# Antibody Fv variants against a Rubrobacter SCP2 domain-containing protein

The target is an SCP2 domain-containing protein from Rubrobacter, or possibly one domain of it.

Target sequence: MEYGSAREYFEKMREELDADQIRELKGTYGFDIRDAGKFIVRFNEDGTLEVFDGDAGVEPDCTLMAKEKDWLSIVSGKTKPMSAFMTNKLKVKGSLGKAMKLQKVLDGGSR

Starting Fv, numbered sequentially along each chain: VH: QVQLVQSGAEVKKPGASVKVSCKASGYTFTTAIIHWVRQAPGQGLEWMGYIMPSVGLTKYNEKFKGKATMTSDTSASTAYMELSSLRSDDTAVYYCARTDGGGLAFAYWGQGTTVTVSS VL: DIVMTQSPSTLSASVGDRVTITCKASQSIDDFLAWYQQKPGKAPKLLISDATTLESGVPSRFSGSGSGTEFTLTISSLQPDDFATYFCQQNDELPFTFGQGTKLEIK

Predicted structure:
């Protein structure tokens, strides 16, 4: 699916993921998207997610950082998340394990 | 047939430097991160850092910042690690390693390069 | 840094024994745990990734279990080729860290 902005992606995120994908991710993820903003997403064990605009006073388990253009290329499926990481277009702070889980969902679950 | 072939053993005096090479074959060199791991005699394994050959970006274990310098030559499909201001406690086997691309575990290892630092 | 503590440090066993090596992480690493086998003078060999996934070519007598902070490598019937040193490694966060090793010796 194509998105016009990173904000649009995060607003539609709960519509794009099913409960099993959300439970697989379980945890708190930060997204620092240059020229778009900071977002925090909490993936809950009950299969729900919560999206927060800005840092929201929450320390995420990992933070993914990218330019908006690169983020949109990743979530639309035009660029594989691992390729973006290997070319430093996607940076990760904190848990690499959680980032790997997200990468697998984004790579296989582009709906 | 991913292979990582390292340069041969080195004997150095304190204060010298050494540059260990790790030549990759069997895959496109720029598609994988090369990690470096050390093992002092009779000791466990320590992760030293990595290099992303595609862009030359490095990440170091804080313990080895200033000691190790990681570089690569994409035209030669070779990663390098230079150790500076060698001391006797730098005596170790140094390994290069990479993942299989689907996870974070080290599926492929070089044979190791023994660096001995003695007066 | 995440500390990985292995036990025991040395394990004496006989061919045919079931042996168990444990690894404890100082914080949850979910399932981002690998097990390696190392013989003298050789590079480590990956046995288990993601706590439980047996690597291609590794004998089925090896198995891994656990998640979170406690993990186990089991060899169901020890063979002569299995006498080696075993390391766990967390790969959840940098710096990646290894346990101190478990030397498995012939009794």
């Amino acid at each position: 699916m194509e998105y016009g902005s990173a904000r649009e992606y995060f607003e539609k995120m709960r519509e794009e993921l099913d409960a099993d994908q959300i439970r697989e991710l379980k945890g708190t993820y930060g997204f620092d998207i240059r020229d778009a903003g900071k977002f925090i997403v909490r993936f809950n064990e009950d299969g729900t997610l919560e999206v927060f605009d800005g840092d929201a006073g929450v320390e995420p388990d990992c933070t993914l950082m990218a330019k908006e253009k690169d983020w949109l290329s990743i979530v639309s499926g035009k660029t594989k998340p691992m390729s973006a990481f290997m070319t430093n277009k996607l940076k990760v702070k904190g848990s690499l394990g959680k980032a790997m889980k997200l990468q697998k969902v984004l790579d296989g679950g582009s709906r | 047939q991913v292979q990582l072939v390292q340069s041969g053993a080195e004997v150095k005096k304190p204060g010298a430097s050494v540059k260990v090479s790790c030549k990759a074959s069997g895959y496109t060199f720029t598609t994988a991160i090369i990690h470096w791991v050390r093992q002092a005699p009779g000791q466990g394994l320590e992760w030293m850092g990595y290099i992303m050959p595609s862009v030359g970006l490095t990440k170091y274990n804080e313990k080895f910042k200033g000691k190790a310098t990681m570089t690569s030559d994409t035209s030669a499909s070779t990663a390098y690690m230079e150790l500076s201001s060698l001391r006797s406690d730098d005596t170790a086997v140094y390994y290069c390693a990479r993942t299989d691309g689907g996870g974070l575990a080290f599926a492929y290892w070089g044979q190791g390069t023994t660096v001995t630092v003695s007066s | 840094d995440i500390v990985m503590t292995q036990s025991p440090s040395t394990l004496s066993a006989s061919v045919g024994d079931r042996v168990t090596i444990t690894c404890k992480a100082s914080q949850s690493i979910d399932d981002f745990l690998a097990w390696y086998q190392q013989k003298p003078g050789k590079a480590p060999k990956l046995l288990i990734s993601d706590a439980t996934t047996l690597e291609s070519g590794v004998p089925s007598r090896f198995s891994g279990s656990g998640s979170g902070t406690e993990f186990t490598l089991t060899i169901s019937s020890l063979q002569p080729d299995d006498f080696a040193t075993y390391f766990c490694q967390q790969n959840d966060e940098l710096p990646f860290t290894f346990g101190q090793g478990t030397k498995l010796e012939i009794k």

All structures and outcomes described here are predicted by computation, and none is measured experimentally.

## 1. Heavy Ile33→Leu/Gly102→Glu

The starting Fv is the first reference. Its heavy Ile33, in CDR-H1, rests against target Met86, while heavy Gly102, in CDR-H3, grazes target Lys104. The double variant outperforms it in silico and becomes the reference.

Leu33 keeps the Met86 contact, and Glu102 hydrogen-bonds through its backbone to Lys104. Either the bond or a better hydrophobic fit could contribute, but the pair does not separate them.

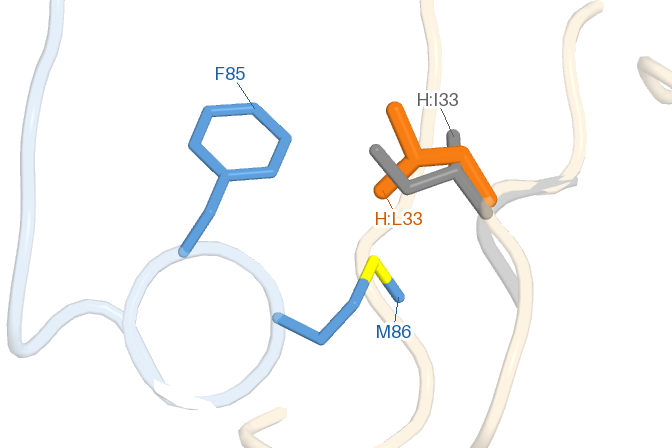
Heavy Ile33→Leu, with the old side chain in gray, the new one in orange, and target Phe85 and Met86 in blue. The close-ups each come from a single predicted structure, whose polar contacts are dashed; the text goes by what most predictions agree on, which may be fewer bonds.

## 2. Heavy Leu33→Gln

Glutamine replaces the leucine lying against target Met86. Predicted affinity decreases sharply, and leucine stays.

No reliable binding arrangement emerges. A polar amide is probably a poor partner for this hydrophobic patch.

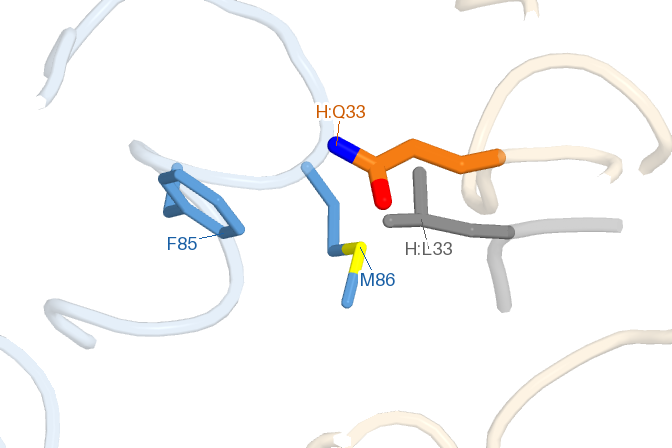
Heavy Leu33→Gln beside target Phe85 and Met86.

## 3. Heavy Met52→Asn

Heavy Met52, in CDR-H2, touches target Phe85, Met86 and Asn88. The asparagine variant is superior by the score and is carried forward.

Asn52 still contacts Met86 and adds a hydrogen bond to its backbone, while heavy Leu33 now reaches target Phe85. A short polar side chain seems to satisfy the target's main chain while letting its neighbor settle closer.

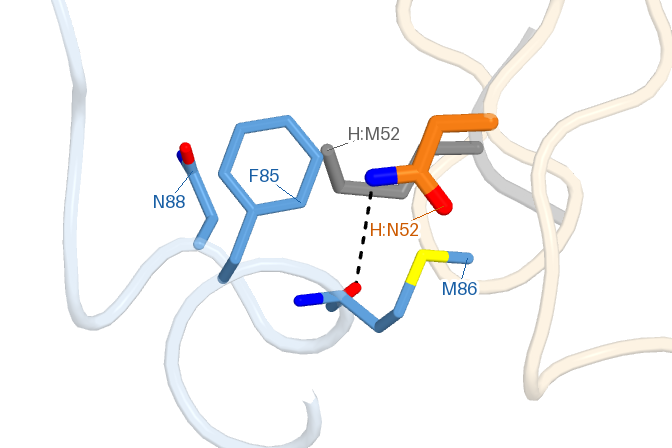
Heavy Met52→Asn with target Phe85, Met86 and Asn88.

## 4. Heavy Ala32→Asp/light Phe32→Ala

Heavy Ala32, in CDR-H1, only brushes target Met86, whereas light Phe32, in CDR-L1, lies against target Gly97 and Lys101. Predicted affinity is essentially unchanged, so the reference stands.

Heavy Asp32 remains marginal, and light Ala32 makes no lasting contact. The ring may contribute little, although the two mutations could offset each other.

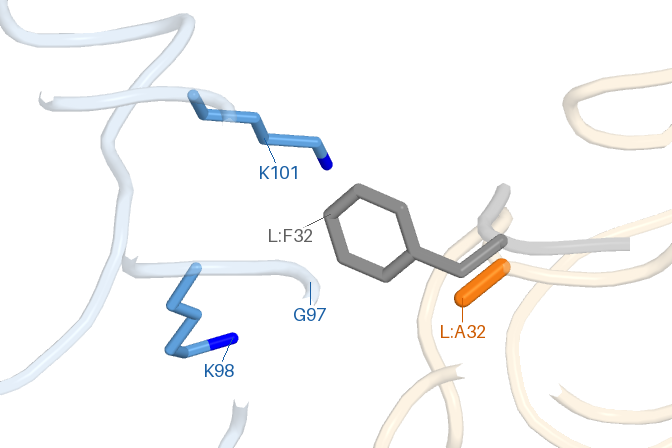
Light Phe32→Ala with target Gly97, Lys98 and Lys101.

## 5. Light Phe96→Ile

In CDR-L3, light Phe96 sits against target Leu96. With isoleucine there, the variant underperforms badly in silico and is dropped.

The complex cannot be predicted with confidence. Both residues are hydrophobic, so the ring's reach or flat shape may be what matters.

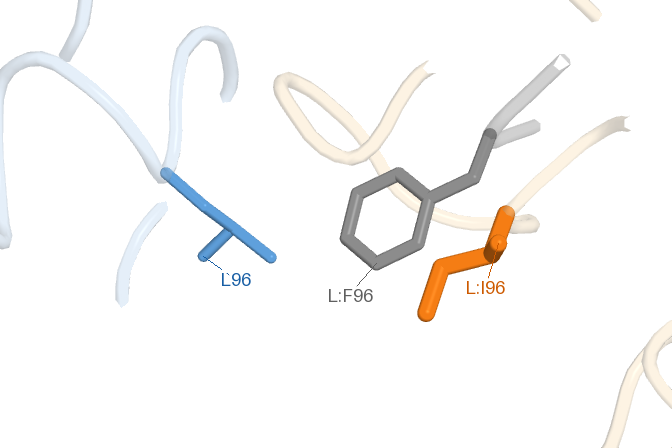
Light Phe96→Ile beside target Leu96.

## 6. Heavy Pro53→Ile

Heavy Pro53, in CDR-H2, makes only glancing contact with target Met86. The variant is far inferior by the score, and proline is retained.

Ile53 finds no stable partner. Heavy Leu33 loses target Phe85, heavy Ser54 loses its hydrogen bond to the target Met86 backbone, and target Thr87 meets heavy Leu57 instead of heavy Val55. Proline probably holds the loop in a shape that positions its neighbors.

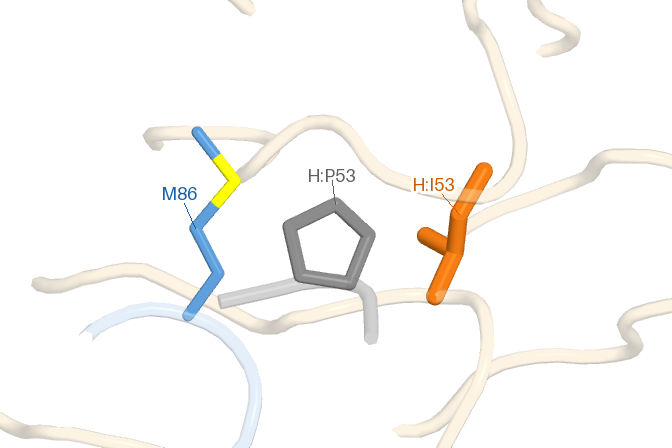
Heavy Pro53→Ile near target Met86.

## 7. Heavy Val55→Ile

This mutation enlarges a CDR-H2 side chain that touches target Thr87 and Asn88. The variant roughly matches the reference in silico and is not adopted.

Ile55 has the same partners, suggesting that the extra carbon fits but adds little.

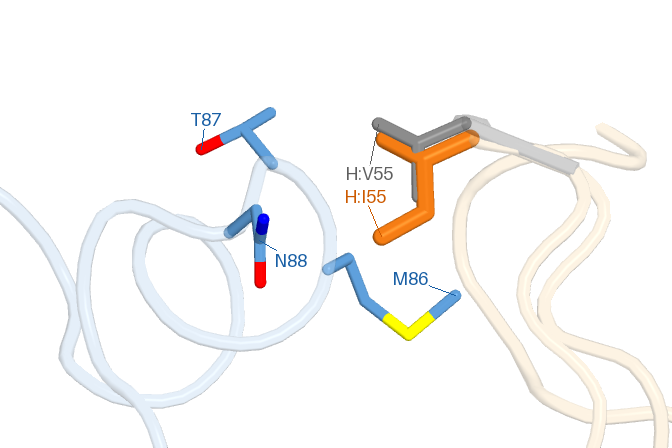
Heavy Val55→Ile with target Met86, Thr87 and Asn88.

## 8. Heavy Asn52→Phe

Heavy Asn52 contacts target Met86 and bonds to its backbone. With phenylalanine, predicted affinity decreases greatly, so asparagine stays.

The ring touches Met86 but cannot supply the hydrogen bond. Heavy Ser54 also loses its bond, and heavy Leu33 parts from target Phe85 and Met86, as though the added bulk pushes the surfaces apart.

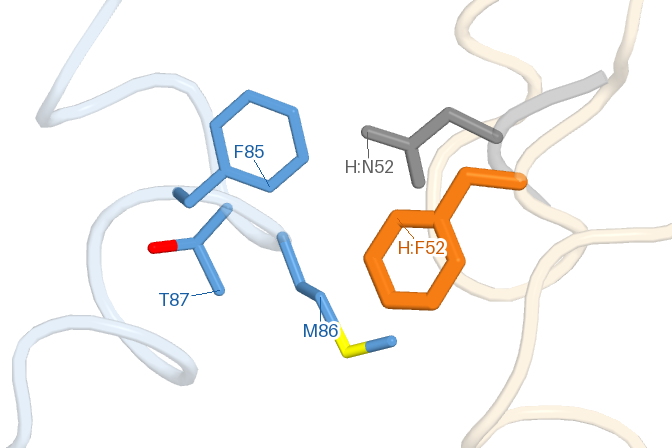
Heavy Asn52→Phe with target Phe85, Met86 and Thr87.

## 9. Heavy Ser54→Leu/Val55→Phe

Heavy Ser54 bonds to the backbone of target Met86, and heavy Val55 meets target Thr87 and Asn88. The pair of mutations underperforms by a wide margin in silico, and neither is kept.

Both new side chains lean on Thr87, while the hydrogen bond and the Asn88 contact disappear. Two larger residues may crowd the loop, but neither can be blamed individually.

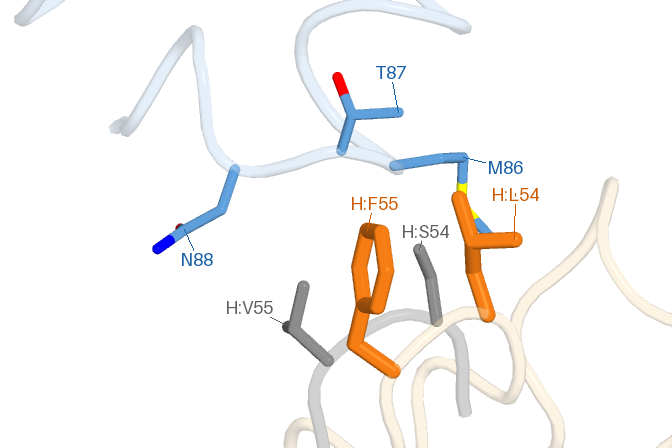
Heavy Ser54→Leu/Val55→Phe with target Met86, Thr87 and Asn88.

## 10. Light Asp30→Thr

Light Asp30, in CDR-L1, forms a salt bridge with target Lys98. By the score, threonine is greatly inferior, leaving the reference in place.

Thr30 scarcely reaches Lys98, which now meets light Phe32, and light Glu93 gains contact with target Gly94. Heavy Leu33, Ser54 and Val55 also lose interactions. Removal of the charge pair is the likeliest cause, perhaps letting the whole Fv shift.

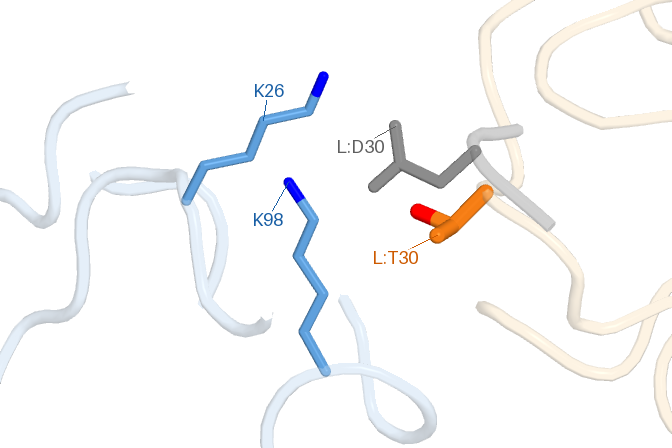
Light Asp30→Thr with target Lys26 and Lys98.

## 11. Light Phe32→Tyr

Tyrosine adds a hydroxyl to the ring resting on target Gly97 and Lys101. Predicted affinity decreases steeply, and phenylalanine remains.

There is no dependable model of the complex to explain this. The hydroxyl may lack room or a hydrogen-bonding partner, a difficulty that alanine would not face.

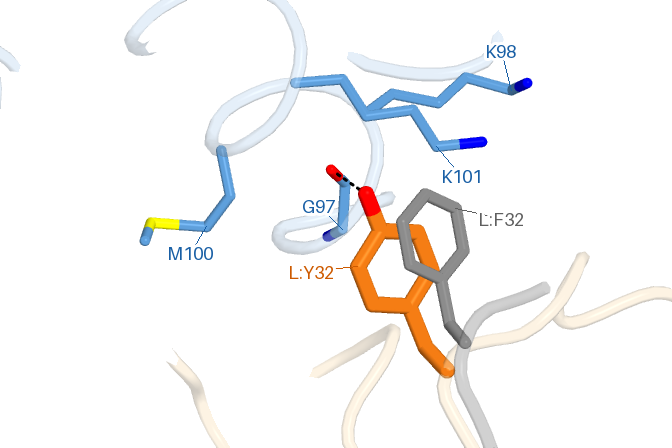
Light Phe32→Tyr with target Gly97, Lys98, Met100 and Lys101.

## 12. Heavy Tyr50→Phe

Heavy Tyr50, in CDR-H2, just skims target Phe85. Without its hydroxyl, the variant strongly underperforms in silico and is set aside.

Phe50 has no persistent target contact. Heavy Leu33 loses target Phe85 and heavy Ser54 loses its hydrogen bond, although light Glu93 gains target Gly94. The hydroxyl may support the loops indirectly, but the contacts do not show how.

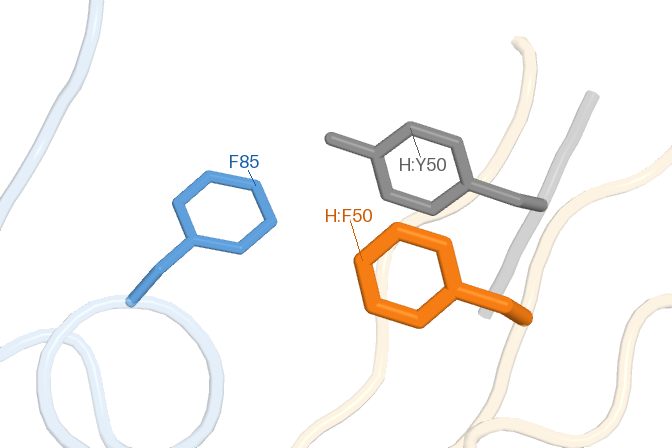
Heavy Tyr50→Phe near target Phe85.

## 13. Heavy Leu33→Met

Heavy Leu33 lies against target Phe85 and Met86. Methionine is inferior by the score and is not carried forward.

Met33 keeps both partners, but heavy Glu102 now sits near the like-charged target Asp107. That repulsion, or the cost of ordering a more flexible side chain, could account for the decline.

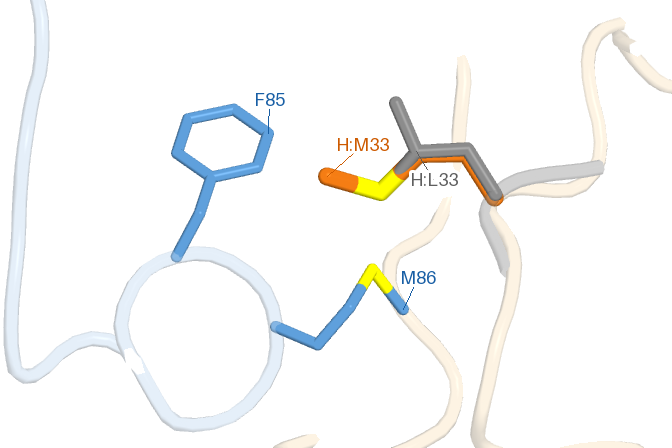
Heavy Leu33→Met beside target Phe85 and Met86.

## 14. Heavy Asn52→Tyr

Tyrosine replaces the asparagine bonded to the backbone of target Met86. A large decrease in predicted affinity follows, and the reference holds.

Tyr52 touches Met86 without bonding to it. Light Glu93 gains target Gly94, but heavy Leu33, Ser54 and Val55 lose interactions along target Phe85 to Thr87. As with phenylalanine, the ring appears too bulky here.

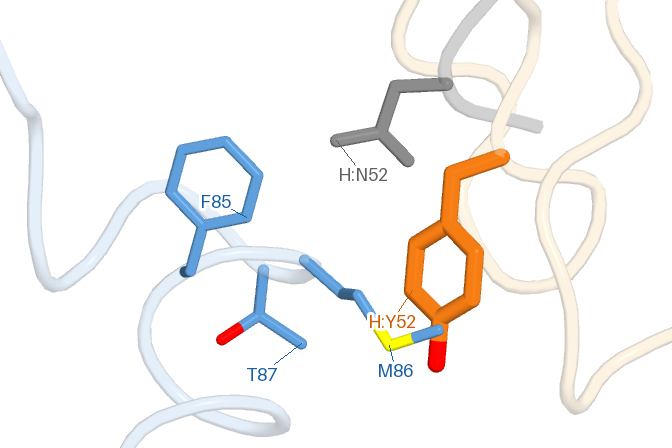
Heavy Asn52→Tyr with target Phe85, Met86 and Thr87.

## 15. Light Glu93→Ile

Light Glu93, in CDR-L3, only grazes target Ser95. With isoleucine, predicted affinity increases greatly, and this variant becomes the reference.

Ile93 merely brushes target Gly94 and Ser95, and light Asp92 loses the bond between its own backbone and that of target Gly97. These contacts do not explain the gain. Removing a charge or stiffening the loop with a β-branched residue might help.

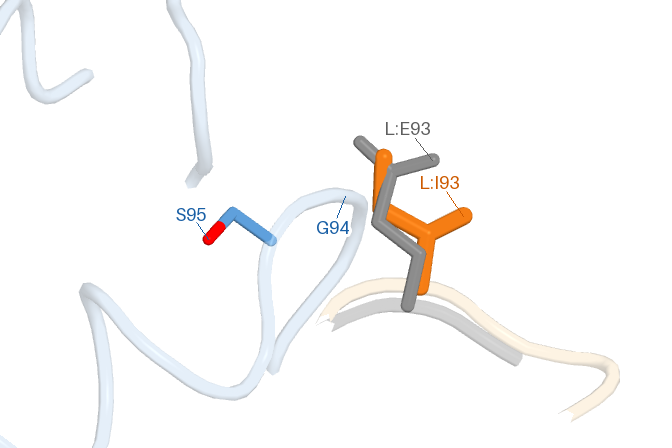
Light Glu93→Ile with target Gly94 and Ser95.

## 16. Heavy Ser54→Arg

Heavy Ser54 touches target Met86 and bonds to its backbone. Arginine is about equal by the score, so serine stays.

Arg54 lies along target Met86 and Thr87 without the hydrogen bond, and heavy Val55 loses target Asn88. Contact from the long side chain may compensate for these losses.

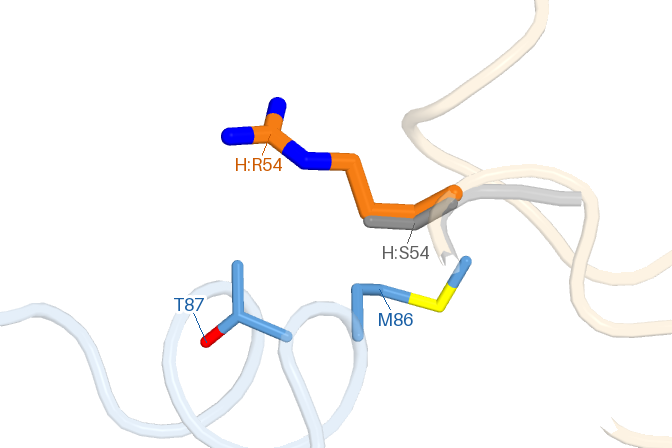
Heavy Ser54→Arg with target Met86 and Thr87.

## 17. Heavy Thr31→Asp/Glu102→Lys

Heavy Thr31, in CDR-H1, lightly touches target Met86, and heavy Glu102 bonds through its backbone to target Lys104. The variant performs much like the reference in silico, and neither mutation is adopted.

Asp31 stays peripheral, and Lys102 preserves the bond. The charge reversal is probably tolerated because this interaction uses the main chain.

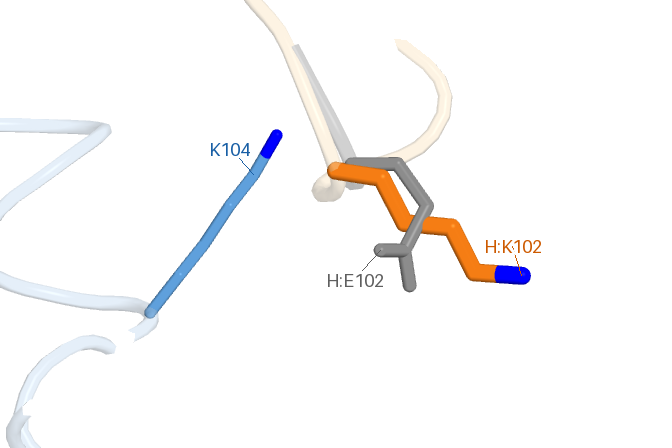
Heavy Glu102→Lys beside target Lys104.

## The final design and what the target favors

Variant 15 is the best overall and far outperforms the starting Fv in silico. It carries heavy Ile33→Leu/Met52→Asn/Gly102→Glu and light Glu93→Ile, and its interface is predicted with confidence.

Final Fv: VH: QVQLVQSGAEVKKPGASVKVSCKASGYTFTTALIHWVRQAPGQGLEWMGYINPSVGLTKYNEKFKGKATMTSDTSASTAYMELSSLRSDDTAVYYCARTDGEGLAFAYWGQGTTVTVSS VL: DIVMTQSPSTLSASVGDRVTITCKASQSIDDFLAWYQQKPGKAPKLLISDATTLESGVPSRFSGSGSGTEFTLTISSLQPDDFATYFCQQNDILPFTFGQGTKLEIK

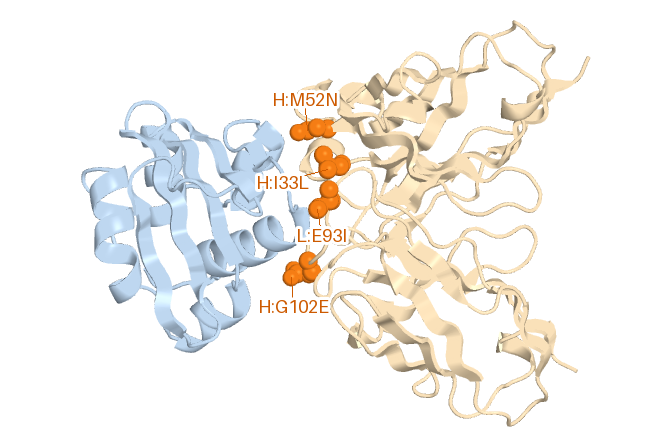
The final complex, with the target in pale blue, the Fv in pale orange and the side chains that differ from the start as orange spheres.

Around target Phe85 to Asn88, the predictions favor a close fit from the heavy chain: hydrophobic Leu33 against the phenylalanine and methionine, compact Asn52 bonded to the target backbone, and aliphatic Val55 and Leu57 alongside. Heavy Tyr50 and Pro53 are worth keeping despite their slight contact. Heavy position 54 accepts serine or arginine, and heavy position 102 appears to tolerate either charge.

Along target Ser95 to Lys101, they favor hydrophobic cover for target Leu96 from heavy Leu104 and light Leu94 and Phe96. Light Asp92 supplies hydrogen bonds, while acidic light Asp30 and Asp31 pair with target Lys98 and Lys101, respectively. Of these binder residues, only Phe96 and Asp30 are tested by mutation. At light position 93, isoleucine is strongly preferred to glutamate.

The predictions argue against glutamine or methionine at heavy 33, aromatic rings at heavy 52, and bulky hydrophobic residues at heavy 54 and 55 together. On the light chain, they disfavor losing the charge at 30, adding a hydroxyl to the ring at 32, and exchanging the ring at 96 for isoleucine.